# Shaping a nanobody for a DinB-like protein

A protein surface that mixes oily and charged side chains poses a double problem. A binder must shield the oily groups from water while giving any charge it covers a suitable partner. Here the target is a DinB-like domain-containing protein from Bacillaceae, possibly just one domain of it, and the binder is a 114-residue nanobody. All structures and outcomes below are model predictions, plausible but untested by experiment.

Target sequence: MKLQLDTSRKEVVQSVEMVSEDEMNLKPTDTTWSISQVLEHLYKTEKEITKAIHYTLTLPEQEPLPDKPIALTLDRTFKIKAKNSIVPSEKKMNKQQLLTDLESSRKELFTLIDSIPNDIDLTTRGFIHPAFKTLSLKQWIEFIGYHERRHLEQIHEIKDAVRKRNTSAQSKS

Starting nanobody: QVQLVETGGGLVQPGGSLRLSCTASGFTFSDEIMTWYRQAPGKQRELVAVINDDGSRTNYTDSVRGRFTISRDNTKNMVYLQMNSLKPEDTAVYYCNVLSSESWGQGTQVTVSS

A model of the two together, with the target as the first chain:
């Protein structure tokens, strides 16, 4: 559980190490996100999920929830329909501040996970996901990692698009 | 309202084959991701297979990969599960569903026994 989340966060942080502040805030098109906006979406989504897990733990148990196919989050060709995604701001963002916000949201999540007694069944409580409908708390924690890795692929795509644009501009000069 | 009717279950010897069918209505079938689940006695319902809207992508739980094949026919609003090389541990009630639904049909019993 936490090992997979540590692995995905490490990959996200590594993916932006060699990205300049200007590149962090470039949008490949006016309808796509910048890397900064993807990172903002990640930490805000994690904070919102953490709050929802905390609240849901105070509710009564129900019948165990079946596992949903949340690994499909990684396969963008499945075209999973989701609405009400957290939309990032249009403000220019500082890379170091974004990395600090990501660290903070992860610490909040891990503090919550560590506070859950080992005898609590994480399959008997859940809340609504826009695409998968009701996910158990077990799968919500797992989903954070899948969601982060989906956006890691997006970060790589943005990096490629921005660098192709820079290469094309240099060749025209 | 989503309506799901599973058929094709039965008793089969180990190593045998069965093909399950699922008739679906109450939603735009060709727009939806479809799933198969199974539930053995005393166990939680578990995901078996998933297929995307046009049938071009599939995925399976590890215990059935290479033995089971999910498919769909969007002209008939049908989902299928071809089960080959069946084992006693595949004994369960099998359910189809659409990704967005939390309603279940009655399922179809598959029993693998010598």
């Amino acid at each position: 559980m936490k090992l997979q989340l540590d692995t995905s966060r490490k990959e996200v942080v590594q993916s932006v190490e060699m990205v300049s502040e200007d590149e962090m805030n470039l949008k490949p098109t006016d309808t796509t996100w910048s890397i900064s906006q993807v990172l903002e979406h990640l930490y805000k989504t994690e904070k919102e999920i953490t709050k929802a897990i905390h609240y849901t733990l105070t509710l009564p148990e129900q019948e165990p929830l079946p596992d949903k196919p949340i690994a499909l989050t990684l396969d963008r060709t499945f075209k999973i329909k989701a609405k009400n995604s957290i939309v990032p701001s249009e403000k220019k963002m500082n890379k170091q501040q974004l990395l600090t916000d990501l660290e903070s949201s992860r610490k909040e999540l891990f503090t919550l996970i560590d506070s859950i007694p080992n005898d609590i069944d994480l399959t008997t409580r859940g809340f609504i996901h826009p695409a998968f409908k009701t996910l158990s708390l077990k799968q919500w924690i797992e989903f954070i990692g899948y969601h982060e890795r989906r956006h890691l692929e997006q970060i790589h795509e943005i990096k490629d698009a921005v660098r192709k644009r820079n290469t094309s501009a240099q060749s025209k000069s | 309202q989503v309506q799901l009717v599973e058929t094709g279950g039965g008793l089969v010897q180990p190593g045998g084959s069965l093909r399950l069918s699922c008739t679906a209505s109450g939603f735009t079938f060709s727009d939806e991701i479809m799933t198969w689940y199974r539930q053995a006695p005393g166990k939680q319902r578990e995901l078996v297979a998933v297929i995307n809207d046009d049938g071009s992508r599939t995925n399976y739980t590890d215990s059935v990969r290479g033995r089971f094949t999910i498919s769909r026919d969007n002209t008939k609003n049908m989902v299928y599960l071809q089960m080959n090389s069946l084992k006693p541990e595949d004994t369960a009630v099998y359910y189809c569903n659409v990704l967005s639904s939390e309603s279940w049909g009655q399922g179809t019993q598959v029993t693998v026994s010598s």

Numbering is sequential along each chain and follows no antibody scheme. Each candidate mutates the template, the best design so far. The starting template has no reliably predicted position on the target.

## E102T

What happens when CDR3 exchanges a glutamate for threonine?

Result: E102T is a poorer predicted binder. It removes a negative charge and shortens the side chain, but neither version docks convincingly, so no contact explains the difference.

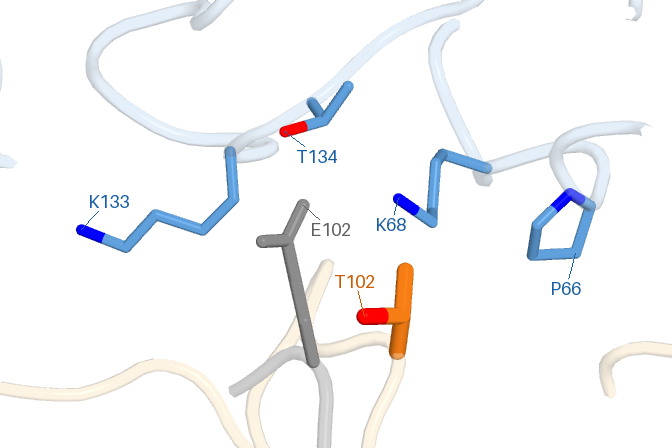
E102T is shown with target P66, K68, K133 and T134, with the old side chain gray, the new one orange and target residues blue. Only one of the repeated predictions is pictured each time, with dashes for its possible hydrogen bonds; some don't hold up in repeat predictions, and the text doesn't count them.

## T35W

How does tryptophan compare with threonine in CDR1?

Result: T35W is a predicted loss. The large ring offers more nonpolar surface but also needs more room, and the binder's placement stays uncertain.

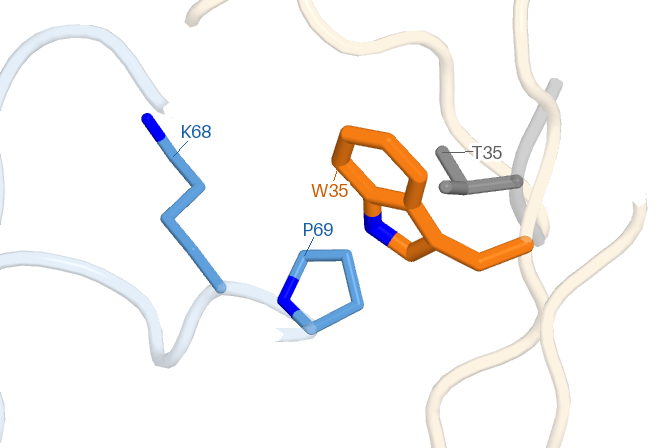
T35W is shown with target K68 and P69.

## R57P

What does proline do in place of a CDR2 arginine?

Result: R57P comes out behind in the prediction. Proline removes a positive charge and restricts the backbone. Without a dependable pose, either could be responsible.

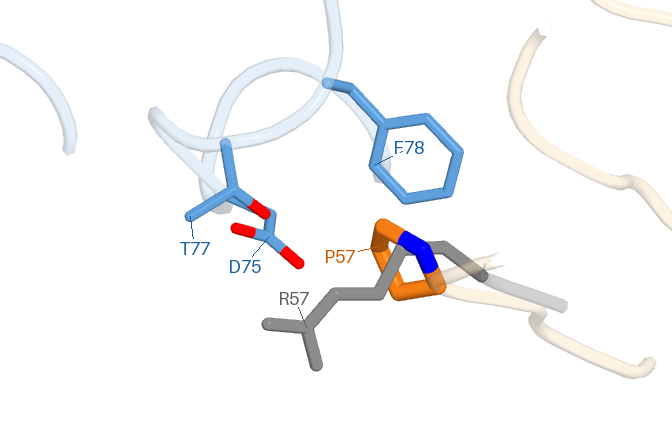
R57P is shown with target D75, T77 and F78.

## L99S

How does serine fare in place of a CDR3 leucine?

Result: L99S is predicted to impair binding. A small hydroxyl replaces an oily branch, and the model still finds no clear docking arrangement.

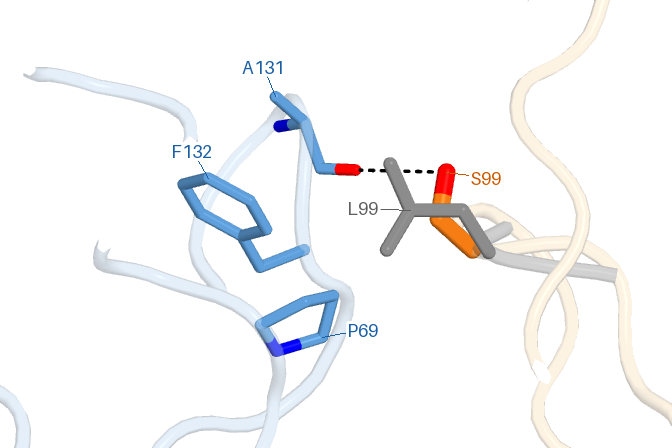
L99S is shown with target P69, A131 and F132.

## L99P

What about proline at the same position?

Result: The prediction puts L99P behind the template. Proline has less reach than leucine and may reshape the loop, though the pose is too uncertain to tell.

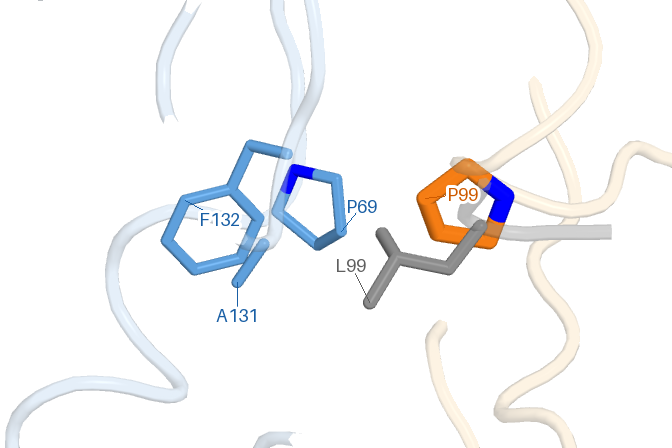
L99P is shown with target P69, A131 and F132.

## D31W

What follows when a CDR1 aspartate becomes tryptophan?

Result: D31W gives a poorer predicted binder. Trading a small acid for a bulky ring produces no trustworthy interface to interpret.

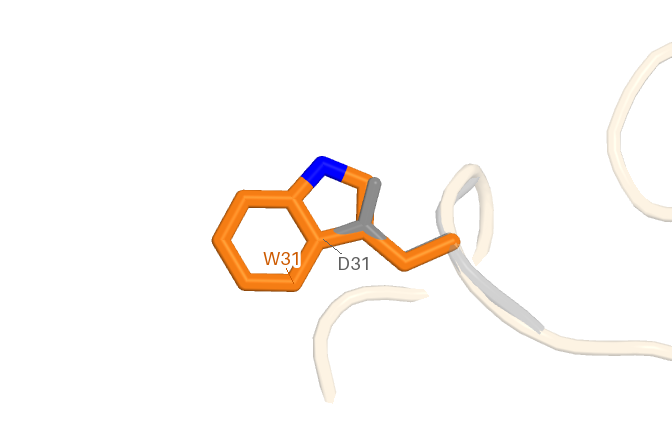
D31W is shown with the old binder laid onto the new pose and no target residue near enough to draw.

## S100D

What is the effect of adding an acid to CDR3?

Result: A predicted loss follows from S100D. The new negative charge has no identifiable partner, since the docking remains unresolved.

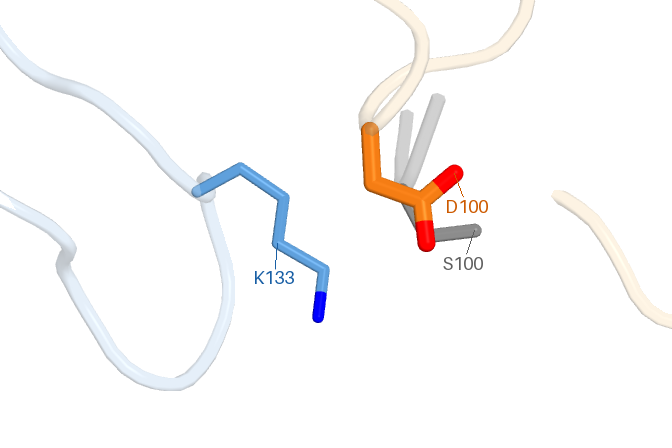
S100D is shown with target K133.

## L99F

How does an aromatic ring compare with leucine in CDR3?

Result: L99F is predicted to impair binding, again without a reliable pose. Small polar, cyclic and aromatic replacements all trail leucine, suggesting that shape matters here as well as oiliness.

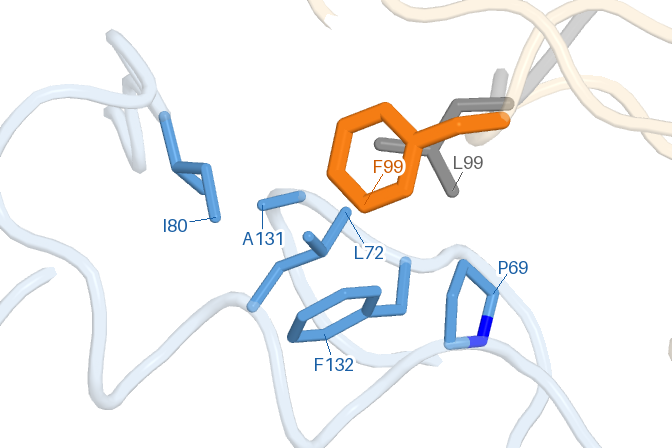
L99F is shown with target P69, L72, I80, A131 and F132.

## I33E

What happens when a CDR1 isoleucine becomes glutamate?

Result: I33E comes out behind in the prediction. Charge replaces hydrocarbon, but the binder's position is still too doubtful to show why that matters. The starting design remains the template.

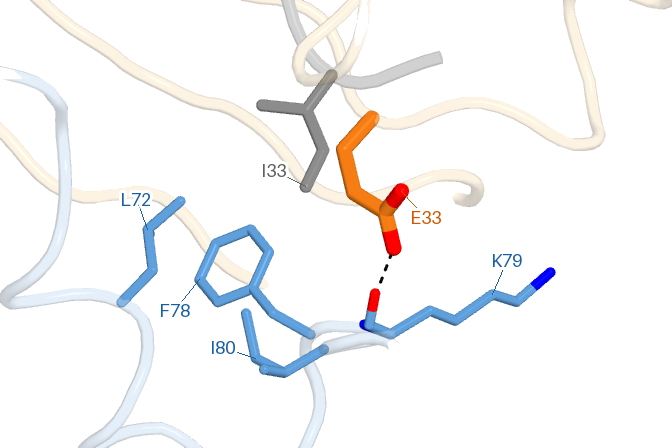
I33E is shown with target L72, F78, K79 and I80.

## E102D

What does shortening the CDR3 glutamate by one carbon do?

Result: E102D is a far better predicted binder and becomes the template. The nanobody now has a well-defined pose. Its D102 forms a salt bridge with target K68, rests against K133 and T134, and hydrogen-bonds to both the backbone and side chain of T134.

Aspartate keeps glutamate's charge on a shorter, less flexible arm. Since uncharged threonine fared poorly, the likely requirement is a negative charge held at the appropriate distance.

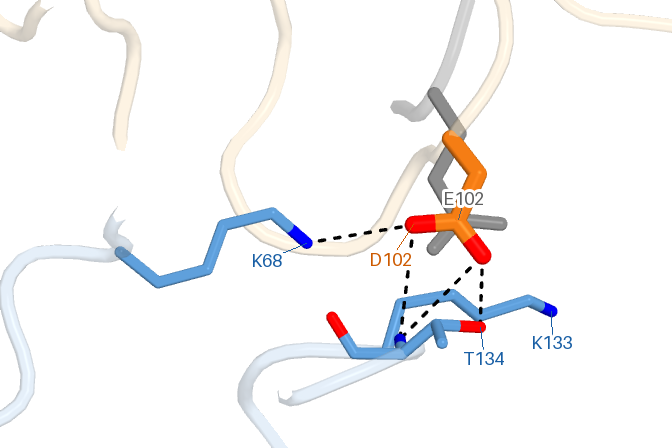
E102D is shown with target K68, K133 and T134.

## I33V

How does valine compare with isoleucine in CDR1?

Result: I33V is predicted to destabilize the complex and is dropped. Binder I33 lies against target F78 and I80, whereas valine, one carbon smaller, reaches only F78.

Elsewhere, binder D31 gains a salt bridge to target K81, while binder R57 and D102 lose their packing against target T77 and K133, respectively. The new ion pair apparently does not repay the looser fit. Together with I33E, this suggests that the position needs enough nonpolar bulk.

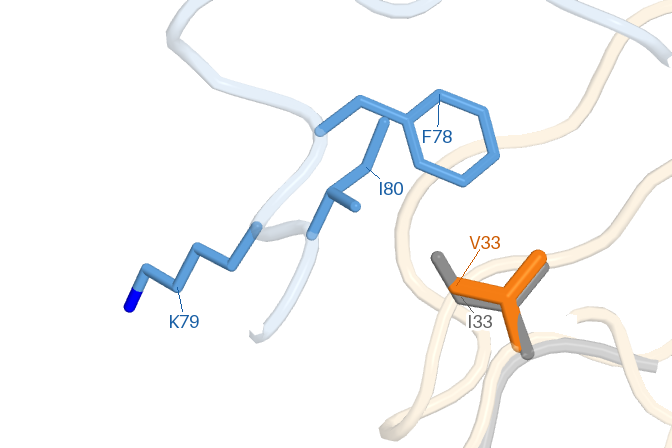
I33V is shown with target F78, K79 and I80.

## N59Q

What does lengthening an amide side chain in CDR2 do?

Result: N59Q is a predicted gain and joins E102D in the template. Asparagine only grazes target L72 and F78. Glutamine settles against both and hydrogen-bonds to target D75. Its extra carbon probably lets the stem meet the oily residues while the polar tip reaches the acid.

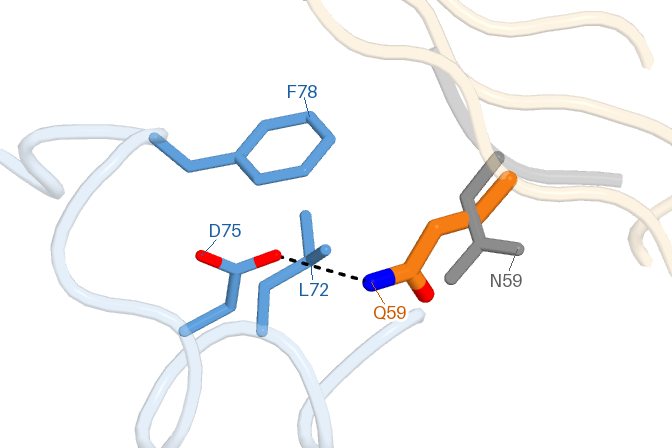
N59Q is shown with target L72, D75 and F78.

## N52R

How does arginine fare in place of another CDR2 asparagine?

Result: N52R is predicted to improve binding and is carried forward. Asparagine simply rests on target F78. Arginine keeps that contact and adds a salt bridge to D75 and a hydrogen bond to T77. A long stem ending in a positive, hydrogen-donating group seems well suited to a ring with polar neighbors.

The surrounding contacts also shift. Binder I33 gains target L72, and binder L99 gains L72 and F78. Binder V50 loses F78, while binder R57 gives up its hydrogen bond and packing with T77. The benefit may reflect this whole rearrangement.

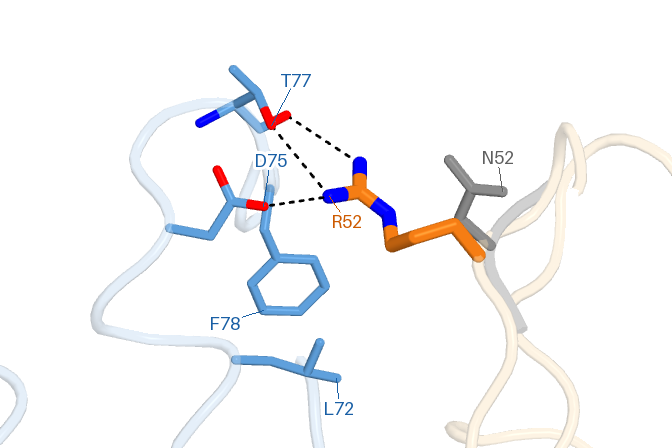
N52R is shown with target L72, D75, T77 and F78.

## V50D

What happens when a CDR2 valine becomes aspartate?

Result: V50D is a large predicted loss and is discarded. Both side chains sit against target P69, so the contact pattern alone does not explain it. A likely cause is the cost of pulling a charge out of water and placing it against a proline ring that cannot compensate it.

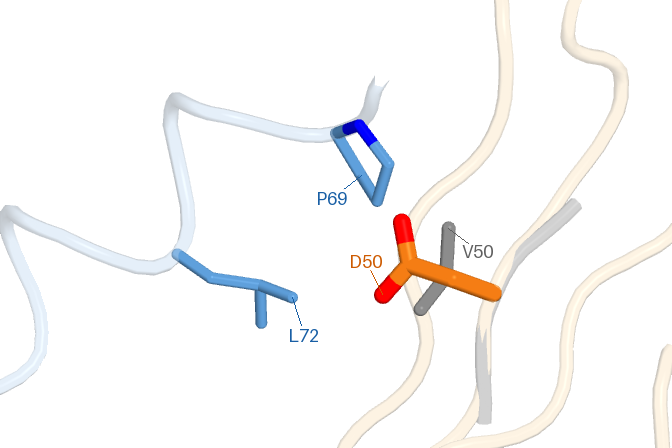
V50D is shown with target P69 and L72.

## R57K

How does lysine compare with arginine in CDR2?

Result: R57K comes out about level in the prediction, and the template keeps arginine. Either residue forms a salt bridge with target D75. A positive charge on a long arm appears sufficient, which fits the earlier predicted loss with proline.

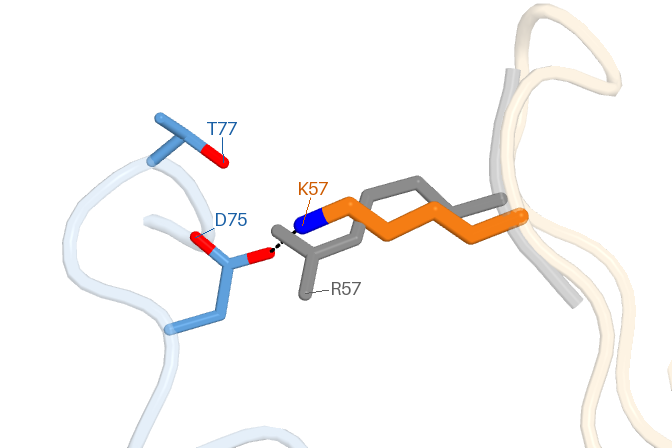
R57K is shown with target D75 and T77.

## L99I

What does moving the branch of the CDR3 leucine do?

Result: L99I leaves predicted binding essentially unchanged, so leucine stays. Leucine touches target P69, L72, F78 and F132, while isoleucine touches only the two phenylalanines. Those may be the contacts that matter most. The poorer replacements were tried on the starting template, so comparisons with them are tentative.

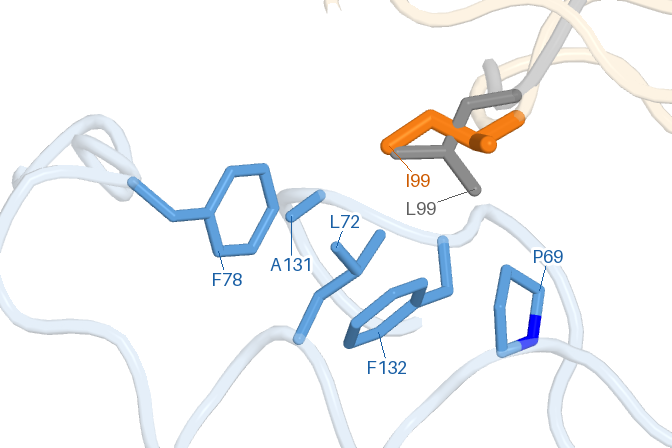
L99I is shown with target P69, L72, F78, A131 and F132.

## The resulting design

The best design is E102D + N59Q + N52R, a far better predicted binder than the start, with a confidently modelled interface.

Final nanobody: QVQLVETGGGLVQPGGSLRLSCTASGFTFSDEIMTWYRQAPGKQRELVAVIRDDGSRTQYTDSVRGRFTISRDNTKNMVYLQMNSLKPEDTAVYYCNVLSSDSWGQGTQVTVSS

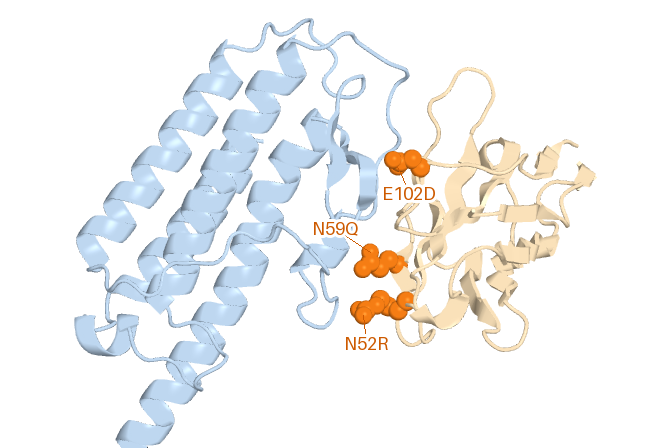
The whole final complex is shown with the target pale blue, the binder pale orange and the side chains that differ from the start as orange spheres.

## What this target wants

The predictions favor nonpolar packing flanked by matched charges, mostly on target loops. A short acid at binder position 102 engages target K68 and the strand residues K133 and T134. Long positive side chains, arginine at 52 and arginine or lysine at 57, pair with target D75. Glutamine is favored over asparagine at 59, although it is not among the final model's main contacts.

Medium-sized aliphatic residues suit the oily patch. Binder I33 covers target L72 and F78, binder V50 meets P69, and leucine or isoleucine at 99 meets F78 and F132. In the framework, binder Q44 and L47 rest on target P64 and P69, respectively, while binder Y37 lies against P66 and hydrogen-bonds to the D67 backbone. These framework positions were not varied.

The predictions most strongly disfavor aspartate at 50. They also argue against valine at 33 and against glutamate or threonine at 102. Evidence from uncertain poses adds weaker cautions against tryptophan at 31 or 35, glutamate at 33, proline at 57, aspartate at 100, and serine, proline or phenylalanine at 99.